The target is a PaaI family thioesterase from Gammaproteobacteria.

Target sequence: MANNTIDTSLAEKSITKNRAEHEQAVDPRTLSGLELLTALIDQQVPPPSIADTMGVYLVEVREGYAKFQATASAQHLNPMGGVHGGFACTALDSATGCAVHTMLKPGEGYGTIDINVKMMRPIPVGKTLYAESQVINMSKSLGVSEGKLVDDEGKLYAYASCTCKIIR

Starting binder sequence: NESNRRQIRRLQYKLKILMYEFFGSLMQKYEEENPDGGDPAEQREAYRKAYEEEQKYMRELDDMDIEELEEKLAEIEAQLAELQQ

Predicted complex (target, then binder):
Amino acid sequence: MANNTIDTSLAEKSITKNRAEHEQAVDPRTLSGLELLTALIDQQVPPPSIADTMGVYLVEVREGYAKFQATASAQHLNPMGGVHGGFACTALDSATGCAVHTMLKPGEGYGTIDINVKMMRPIPVGKTLYAESQVINMSKSLGVSEGKLVDDEGKLYAYASCTCKIIR
Amino acid sequence: NESNRRQIRRLQYKLKILMYEFFGSLMQKYEEENPDGGDPAEQREAYRKAYEEEQKYMRELDDMDIEELEEKLAEIEAQLAELQQ
Repeated sequence: MANNTIDTSLAEKSITKNRAEHEQAVDPRTLSGLELLTALIDQQVPPPSIADTMGVYLVEVREGYAKFQATASAQHLNPMGGVHGGFACTALDSATGCAVHTMLKPGEGYGTIDINVKMMRPIPVGKTLYAESQVINMSKSLGVSEGKLVDDEGKLYAYASCTCKIIR
Repeated sequence: NESNRRQIRRLQYKLKILMYEFFGSLMQKYEEENPDGGDPAEQREAYRKAYEEEQKYMRELDDMDIEELEEKLAEIEAQLAELQQ
């Protein structure tokens, strides 16, 4: 049988070159989740591309807590002209996942198993909202968090519960 | 030089947050002036124009140096203060 293994040496060289070209003191693999997300807010690491796509930006983290600013624009509408429910889902998925992420040690990861979102109020186009999340429980294999999408007066637009698998 | 690239990224991140807030405030002002939505075709056109302006500003950030980004930041902060009075 012919060996079809792809040569990875070029990929390894590209990864090494990218690190040198960016000259960052921060290596994400050595950071706890809280340290990594703090570095993201400080722009020592790049934000995920979905932030610009959805207008959802991480603005605060603490142990077991994450806060995003979320502002729906004309690109987030459903066919009837209202803000698509997926906007709220993305904001709350980001917050609930990041809250769990803040509890993780270097090298640990997570993946969302389940998120349940309750839509409480229609989201106005252009209204700045905040997706805030707190961890409810951490076990060896699961992280559980809840989140709320609120305005600056605390009015509730959506609520989520989230379960993440912890990957060691 | 790495310090400059990091500073550019920090300014861009802050500006993106503020630009969404600014364009959001303009859309909210439109909604206040048209409480029943107005003519649906006019509303869709207003939202298309707002989206195109948002995308233009987002693209412009990618090409700005630190001095330009700082000037834009001061501009957007002043515009937000005026809208929120």

Nothing here was measured in a lab: every structure and every effect is a computed prediction.

## Mutant 1

Which way does predicted affinity move with R6→Y/R10→G/K16→R? Sharply downward, with no reliable binding pose. In the starting binder, the running best, R6 rests on target Q44, R10 hydrogen-bonds to the backbone of target D42, and K16 forms a salt bridge with target D52. Glycine removes a side chain and tends to loosen helices, making it a plausible culprit.

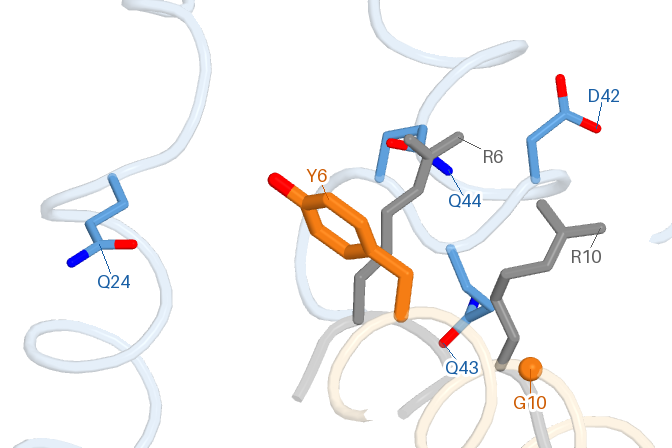
R6→Y/R10→G near target D42, Q43 and Q44, with old side chains gray, new ones orange and target residues blue. These views use one predicted model apiece and draw its polar contacts as dashes; the description keeps to bonds found in a majority of the models.

## Mutant 2

Is the binder improved by R9→L/R10→M/I17→T/E54→D? It appears not; predicted binding is far worse, and the pose is uncertain. Both arginines hydrogen-bond to the target backbone, at Q43 and D42, which leucine and methionine side chains cannot do. Threonine also offers target Y57 less hydrophobic surface, and aspartate may fall short of target S73.

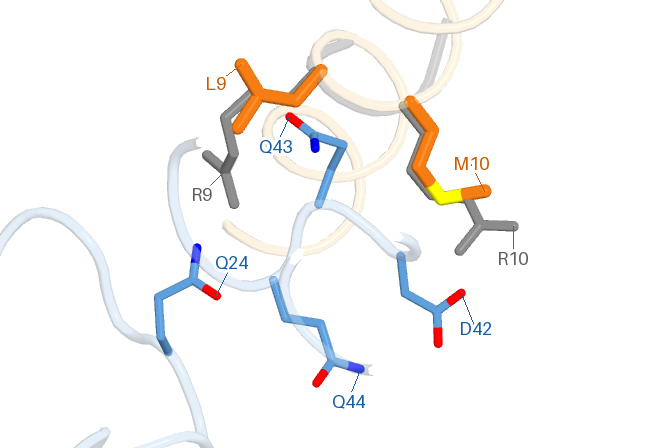
R9→L/R10→M laid onto the earlier pose, near target D42 and Q43.

## Mutant 3

Would predicted binding suffer with K16→R/I17→V/Q28→G/Y47→E? Yes, severely, and no dependable pose emerges. The first two mutations are conservative. However, glycine removes the side chain that hydrogen-bonds to target V125, and glutamate puts a charge where Y47 meets the nonpolar target residues A74, L77 and V125. Either could be costly.

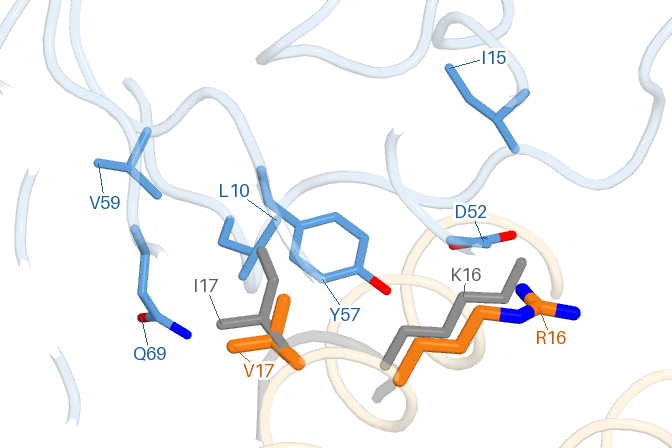
I17→V/K16→R near target D52, Y57 and Q69.

## Mutant 4

What happens to modelled binding with M19→L/Y20→T/L26→K/Q28→Y? It improves greatly, and this becomes the running best. T20 gives up tyrosine's hydrogen bonds to target D52 and Q75 but still touches target Y57 and T71. Y28 trades a hydrogen bond for packing that extends to target P124. Binder I17 now reaches target V59, and binder E21 reaches target T128, suggesting that a smaller residue 20 lets the first helix settle better. Positions 19 and 26 make no lasting target contact.

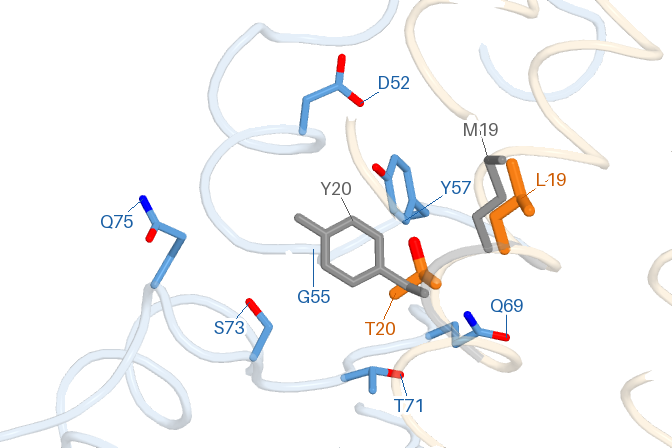
Y20→T/M19→L near target D52, Y57, T71 and Q75.

## Mutant 5

Where does predicted affinity go with T20→Y/K26→L/Y28→Q? Steeply down. Hydrogen bonds to the target backbone at D52 and V125 return, but the contacts with target V59, P124 and T128 disappear. Packing may matter more here than those bonds. Only M19→L remains from the previous mutant, so it cannot account for that gain alone.

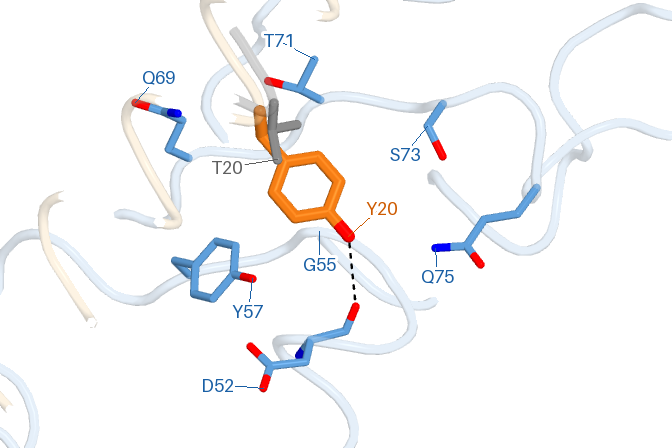
T20→Y near target D52, G55, Y57 and T71.

## Mutant 6

Does I17→G/Y28→F/E31→D improve the binder? Apparently not; computed binding falls far, with no trustworthy pose. Glycine strips away I17's packing against target Y57 and V59, probably the heaviest loss. Phenylalanine keeps the ring at 28, while aspartate may be too short to keep E31's hydrogen bond to target V125.

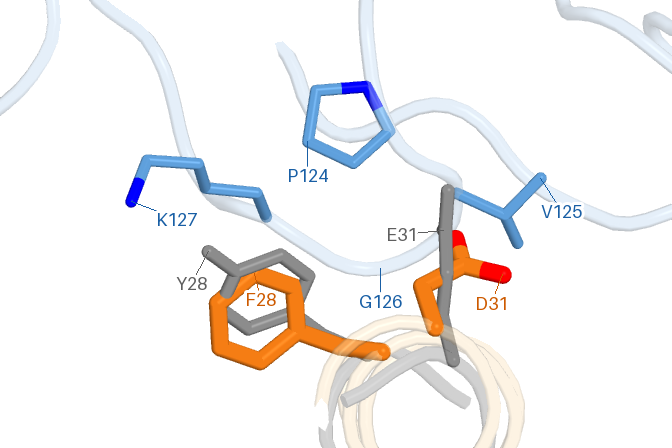
Y28→F/E31→D beside the target loop from P124 to K127.

## Mutant 7

If I17→W/E21→T/Y47→F/M58→L were made, would binding suffer? Yes, the prediction is much worse and the pose unresolved. Tryptophan may be too large for I17's place against target Y57 and V59, and threonine may not reach target T128. The two mutations in the binder's second helix, near target V125 and Y57, are chemically milder.

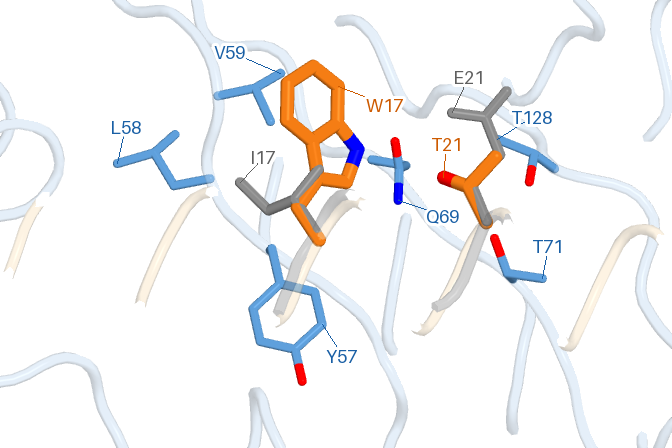
I17→W/E21→T laid onto the earlier pose, near target Y57, V59 and T128.

## Mutant 8

What becomes of predicted binding with R10→A/K16→L/G24→A/Y47→M? It gets much weaker, leaving no convincing pose. The binder loses two positive charges facing target D42 and D52, and leucine cannot replace K16's salt bridge. Alanine at 24 might also crowd target T71 and G126, while methionine replaces the ring against target V125.

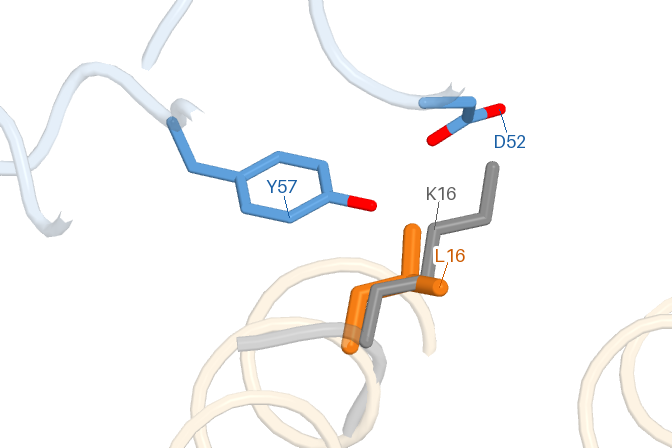
K16→L laid onto the earlier pose, near target D52 and Y57.

## Mutant 9

In which direction does R9→D/I17→S/E21→S/S25→D move predicted affinity? Far downward, and the binder finds no clear pose. The small serines probably give up packing against target Y57, V59 and T128. Aspartate cannot donate R9's hydrogen bond to target Q43, and it brings negative charge near target D42.

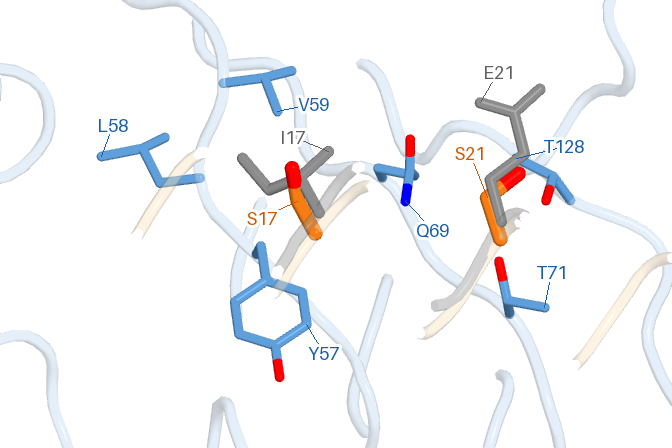
I17→S/E21→S laid onto the earlier pose, near target Y57, V59 and T128.

## Mutant 10

Is M27→Y/Y28→D/E31→V an improvement? It seems not; modelled binding worsens greatly. The original residues together cover the target loop from P124 to K127. Y27 and V31 make no stable contact, and D28 only grazes target G126 and K127. Losing this cover, with a charge left beside the loop, may explain the drop.

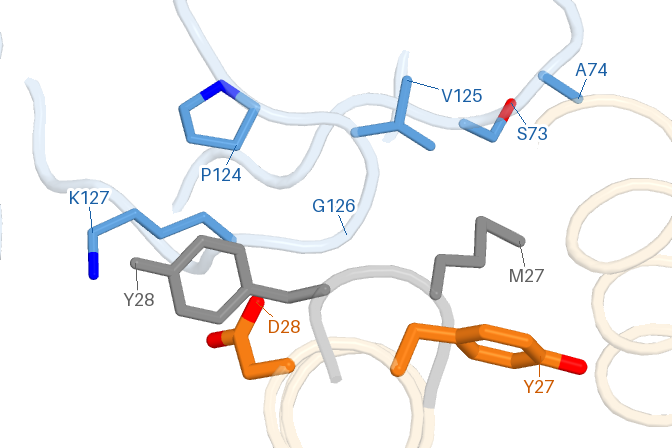
Y28→D/M27→Y near target S73 and P124 to K127.

## Mutant 11

Would R6→L/Q12→R/S25→A hurt binding? No, it is predicted to improve, and this becomes the running best. The contacts do not explain why: L6 rests on target Q44 as arginine did, R12 has no steady partner, A25 still brushes target G126, and binder R9 loses some packing on target Q43. Alanine favors helices more than serine does, so a steadier helix is one possibility.

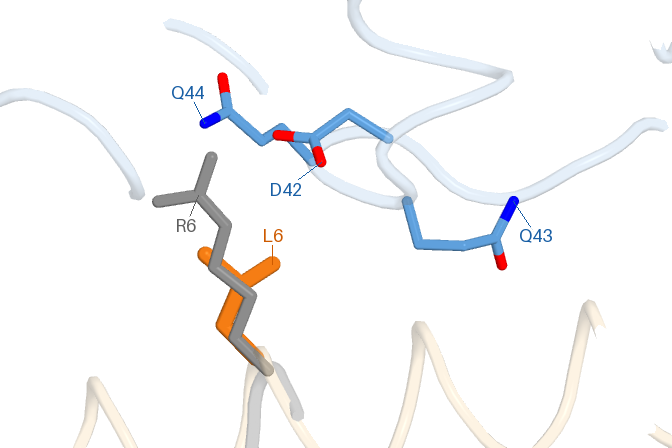
R6→L near target D42, Q43 and Q44.

## Mutant 12

What if we go with L6→Y/G24→T/M27→W/Y47→S? Predicted binding weakens drastically, with no credible pose. Threonine adds bulk where G24 skims target T71 and G126, and tryptophan may not fit M27's place against target S73 and V125. Serine removes the ring touching target V125, while tyrosine enlarges the residue facing target Q44.

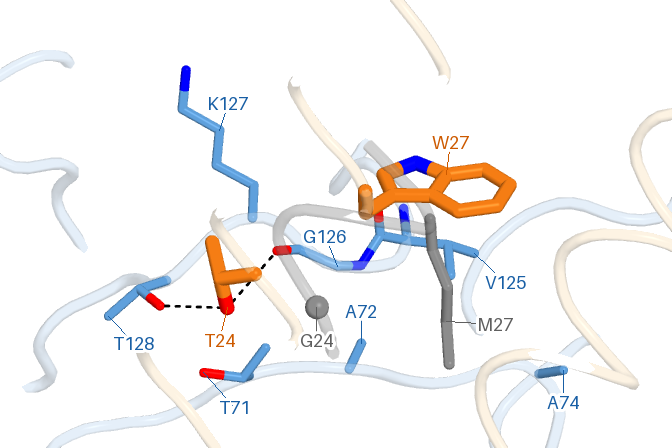
G24→T/M27→W near target T71, V125 and G126.

## Mutant 13

Which way does predicted affinity move with D39→S/P40→V/E77→R? It stays about level, and the running best stands. These positions, in a binder loop and the second and third helices, have no regular target contact before or after. Elsewhere, binder Y47 gains target L77 while binder M27 loses target S73.

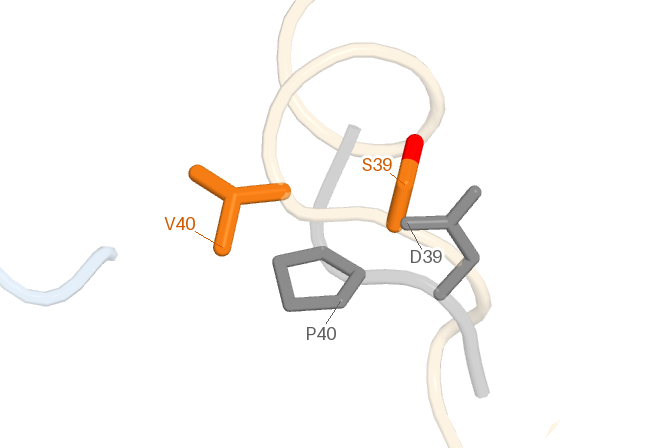
D39→S/P40→V, with no target residue close enough to draw.

## Mutant 14

Is the binder better with E2→N/M27→I/Y28→T/E31→F? It appears not; predicted binding hardly changes, so none is kept. I27 and T28 only brush the target loop around G126, N2 and F31 make no steady contact, and binder T20 swaps packing on target T71 for a hydrogen bond to target Q69. A ring at 28 thus seems dispensable here, and thinner loop contact alone may not explain mutant 10.

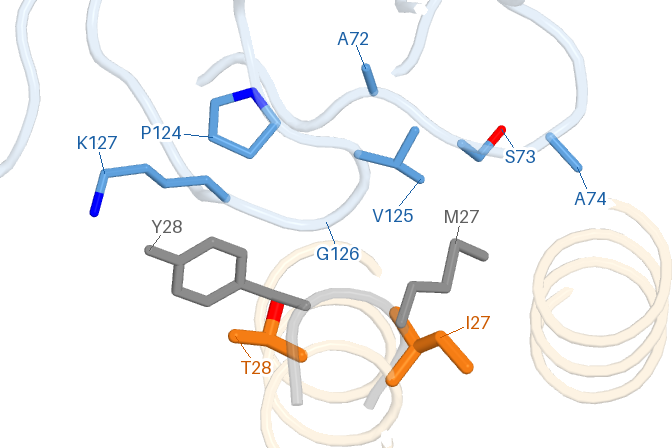
Y28→T/M27→I near target S73 and P124 to K127.

## Mutant 15

Would modelled binding suffer with E2→D/R10→E/E21→F? Yes, badly. R10 forms both a salt bridge and a backbone hydrogen bond with target D42, whereas E10 keeps neither and sets acid near acid. F21 still meets target T128, and D2 only grazes target E23, so the charge reversal is the likeliest cause.

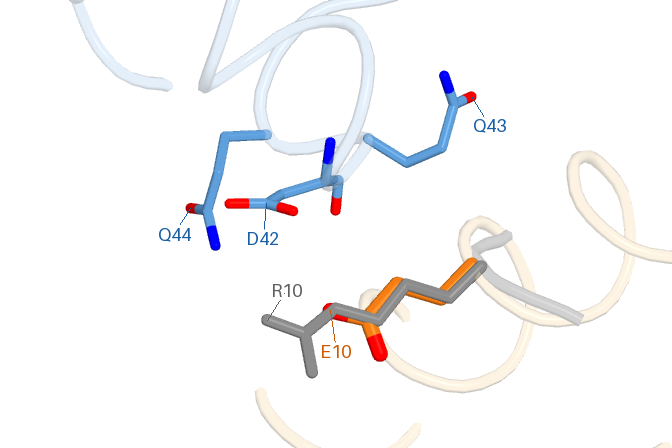
R10→E near target D42, Q43 and Q44.

## Mutant 16

What happens to predicted binding with E2→R/R10→Q/Y51→Q? It is roughly unchanged, and the running best stays. Q10 loses the salt bridge but keeps the hydrogen bond to target D42's backbone, suggesting that a neutral donor can suffice. Q51 leaves target A74, stays against target Q75 and gains a hydrogen bond to target S73. R2 has no steady partner.

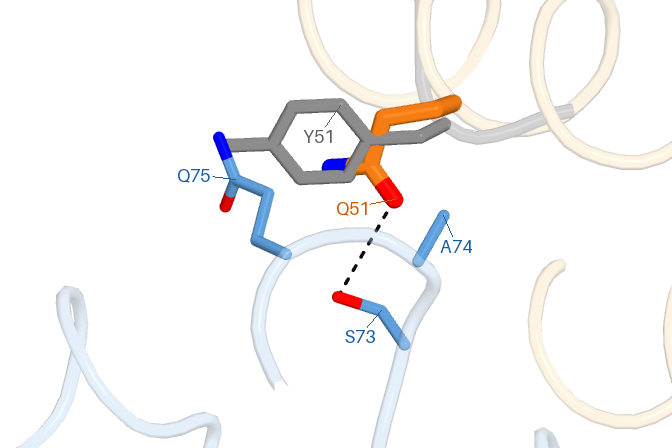
Y51→Q near target S73, A74 and Q75.

## Mutant 17

Where does Y13→L/K16→A/Y51→H take predicted affinity? Far down, with no reliable pose. Y13 lies against target Q43, P47 and Y57 and hydrogen-bonds to target L58's backbone; leucine has neither its ring nor its hydroxyl. Alanine removes the salt bridge to target D52. These losses probably outweigh the change near target Q75, where glutamine was tolerated.

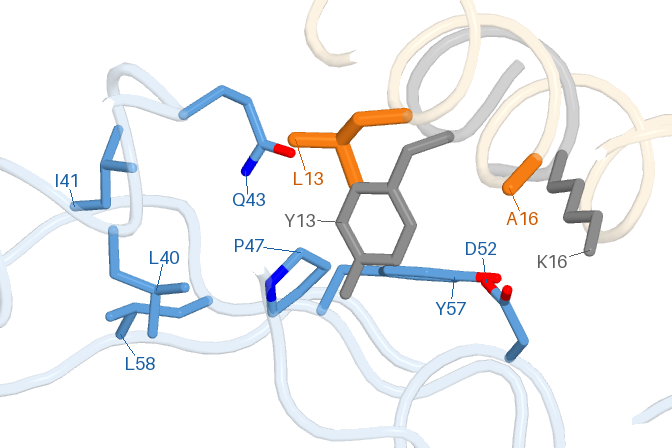
Y13→L/K16→A near target P47, D52, Y57 and L58.

## Mutant 18

Does L6→F/Y13→W/I17→V/R48→K make a better binder? Evidently not; predicted binding is much worse. W13 keeps the packing but loses the hydrogen bond to target L58. F6 spreads onto target E23, Q24 and A25, binder E2 comes near the like-charged target E23, and binder R10 and M27 lose their hydrogen bond to target D42 and packing on target V125, respectively. V17 and K48 retain their contacts, so the changes at 6 and 13 are the stronger suspects.

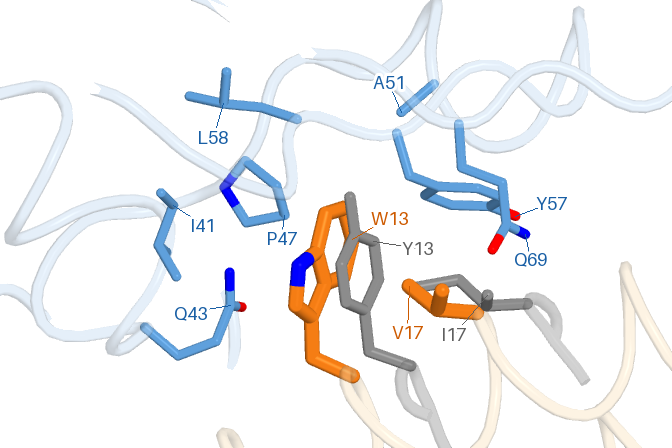
Y13→W/I17→V near target P47, Y57, L58 and Q69.

## What this target wants

The best design is mutant 11, which carries R6→L/Q12→R/M19→L/Y20→T/S25→A/L26→K/Q28→Y. It has a confidently modelled interface and is predicted to bind far better than the start.

Final sequence: NESNRLQIRRLRYKLKILLTEFFGAKMYKYEEENPDGGDPAEQREAYRKAYEEEQKYMRELDDMDIEELEEKLAEIEAQLAELQQ

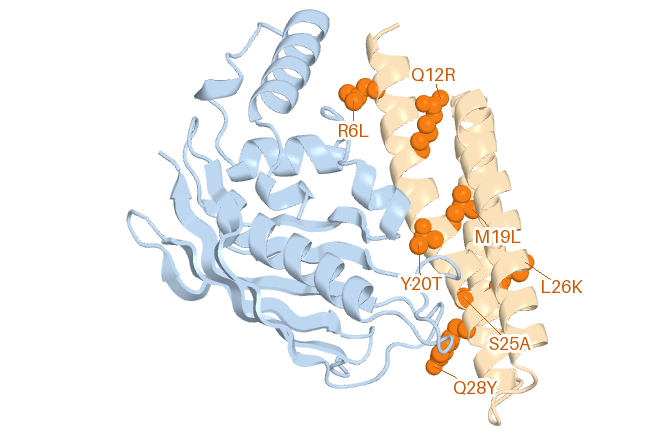
The final complex, with the target pale blue, the binder pale orange and side chains that differ from the start as orange spheres.

The predictions favor a first helix that gathers four side chains around target Y57: tyrosine at 13, also bonding to target L58's backbone; lysine at 16, paired with target D52; a medium hydrophobic residue at 17; and compact threonine at 20. They also favor hydrogen-bond donors at 9 and 10, facing the target backbone at Q43 and D42.

Binder M27, Y28 and Y47 cover the target loop from P124 to K127, although 27 and 28 accept some smaller, uncharged replacements. Tyrosine or glutamine at 51 suits target Q75.

The predictions argue against acids at 9, 10, 28 and 47, aromatic rings at 6, 20 and 27, very small or very large residues at 17, and added bulk at 24. Because every mutant combines several mutations, these preferences for individual positions remain inferences.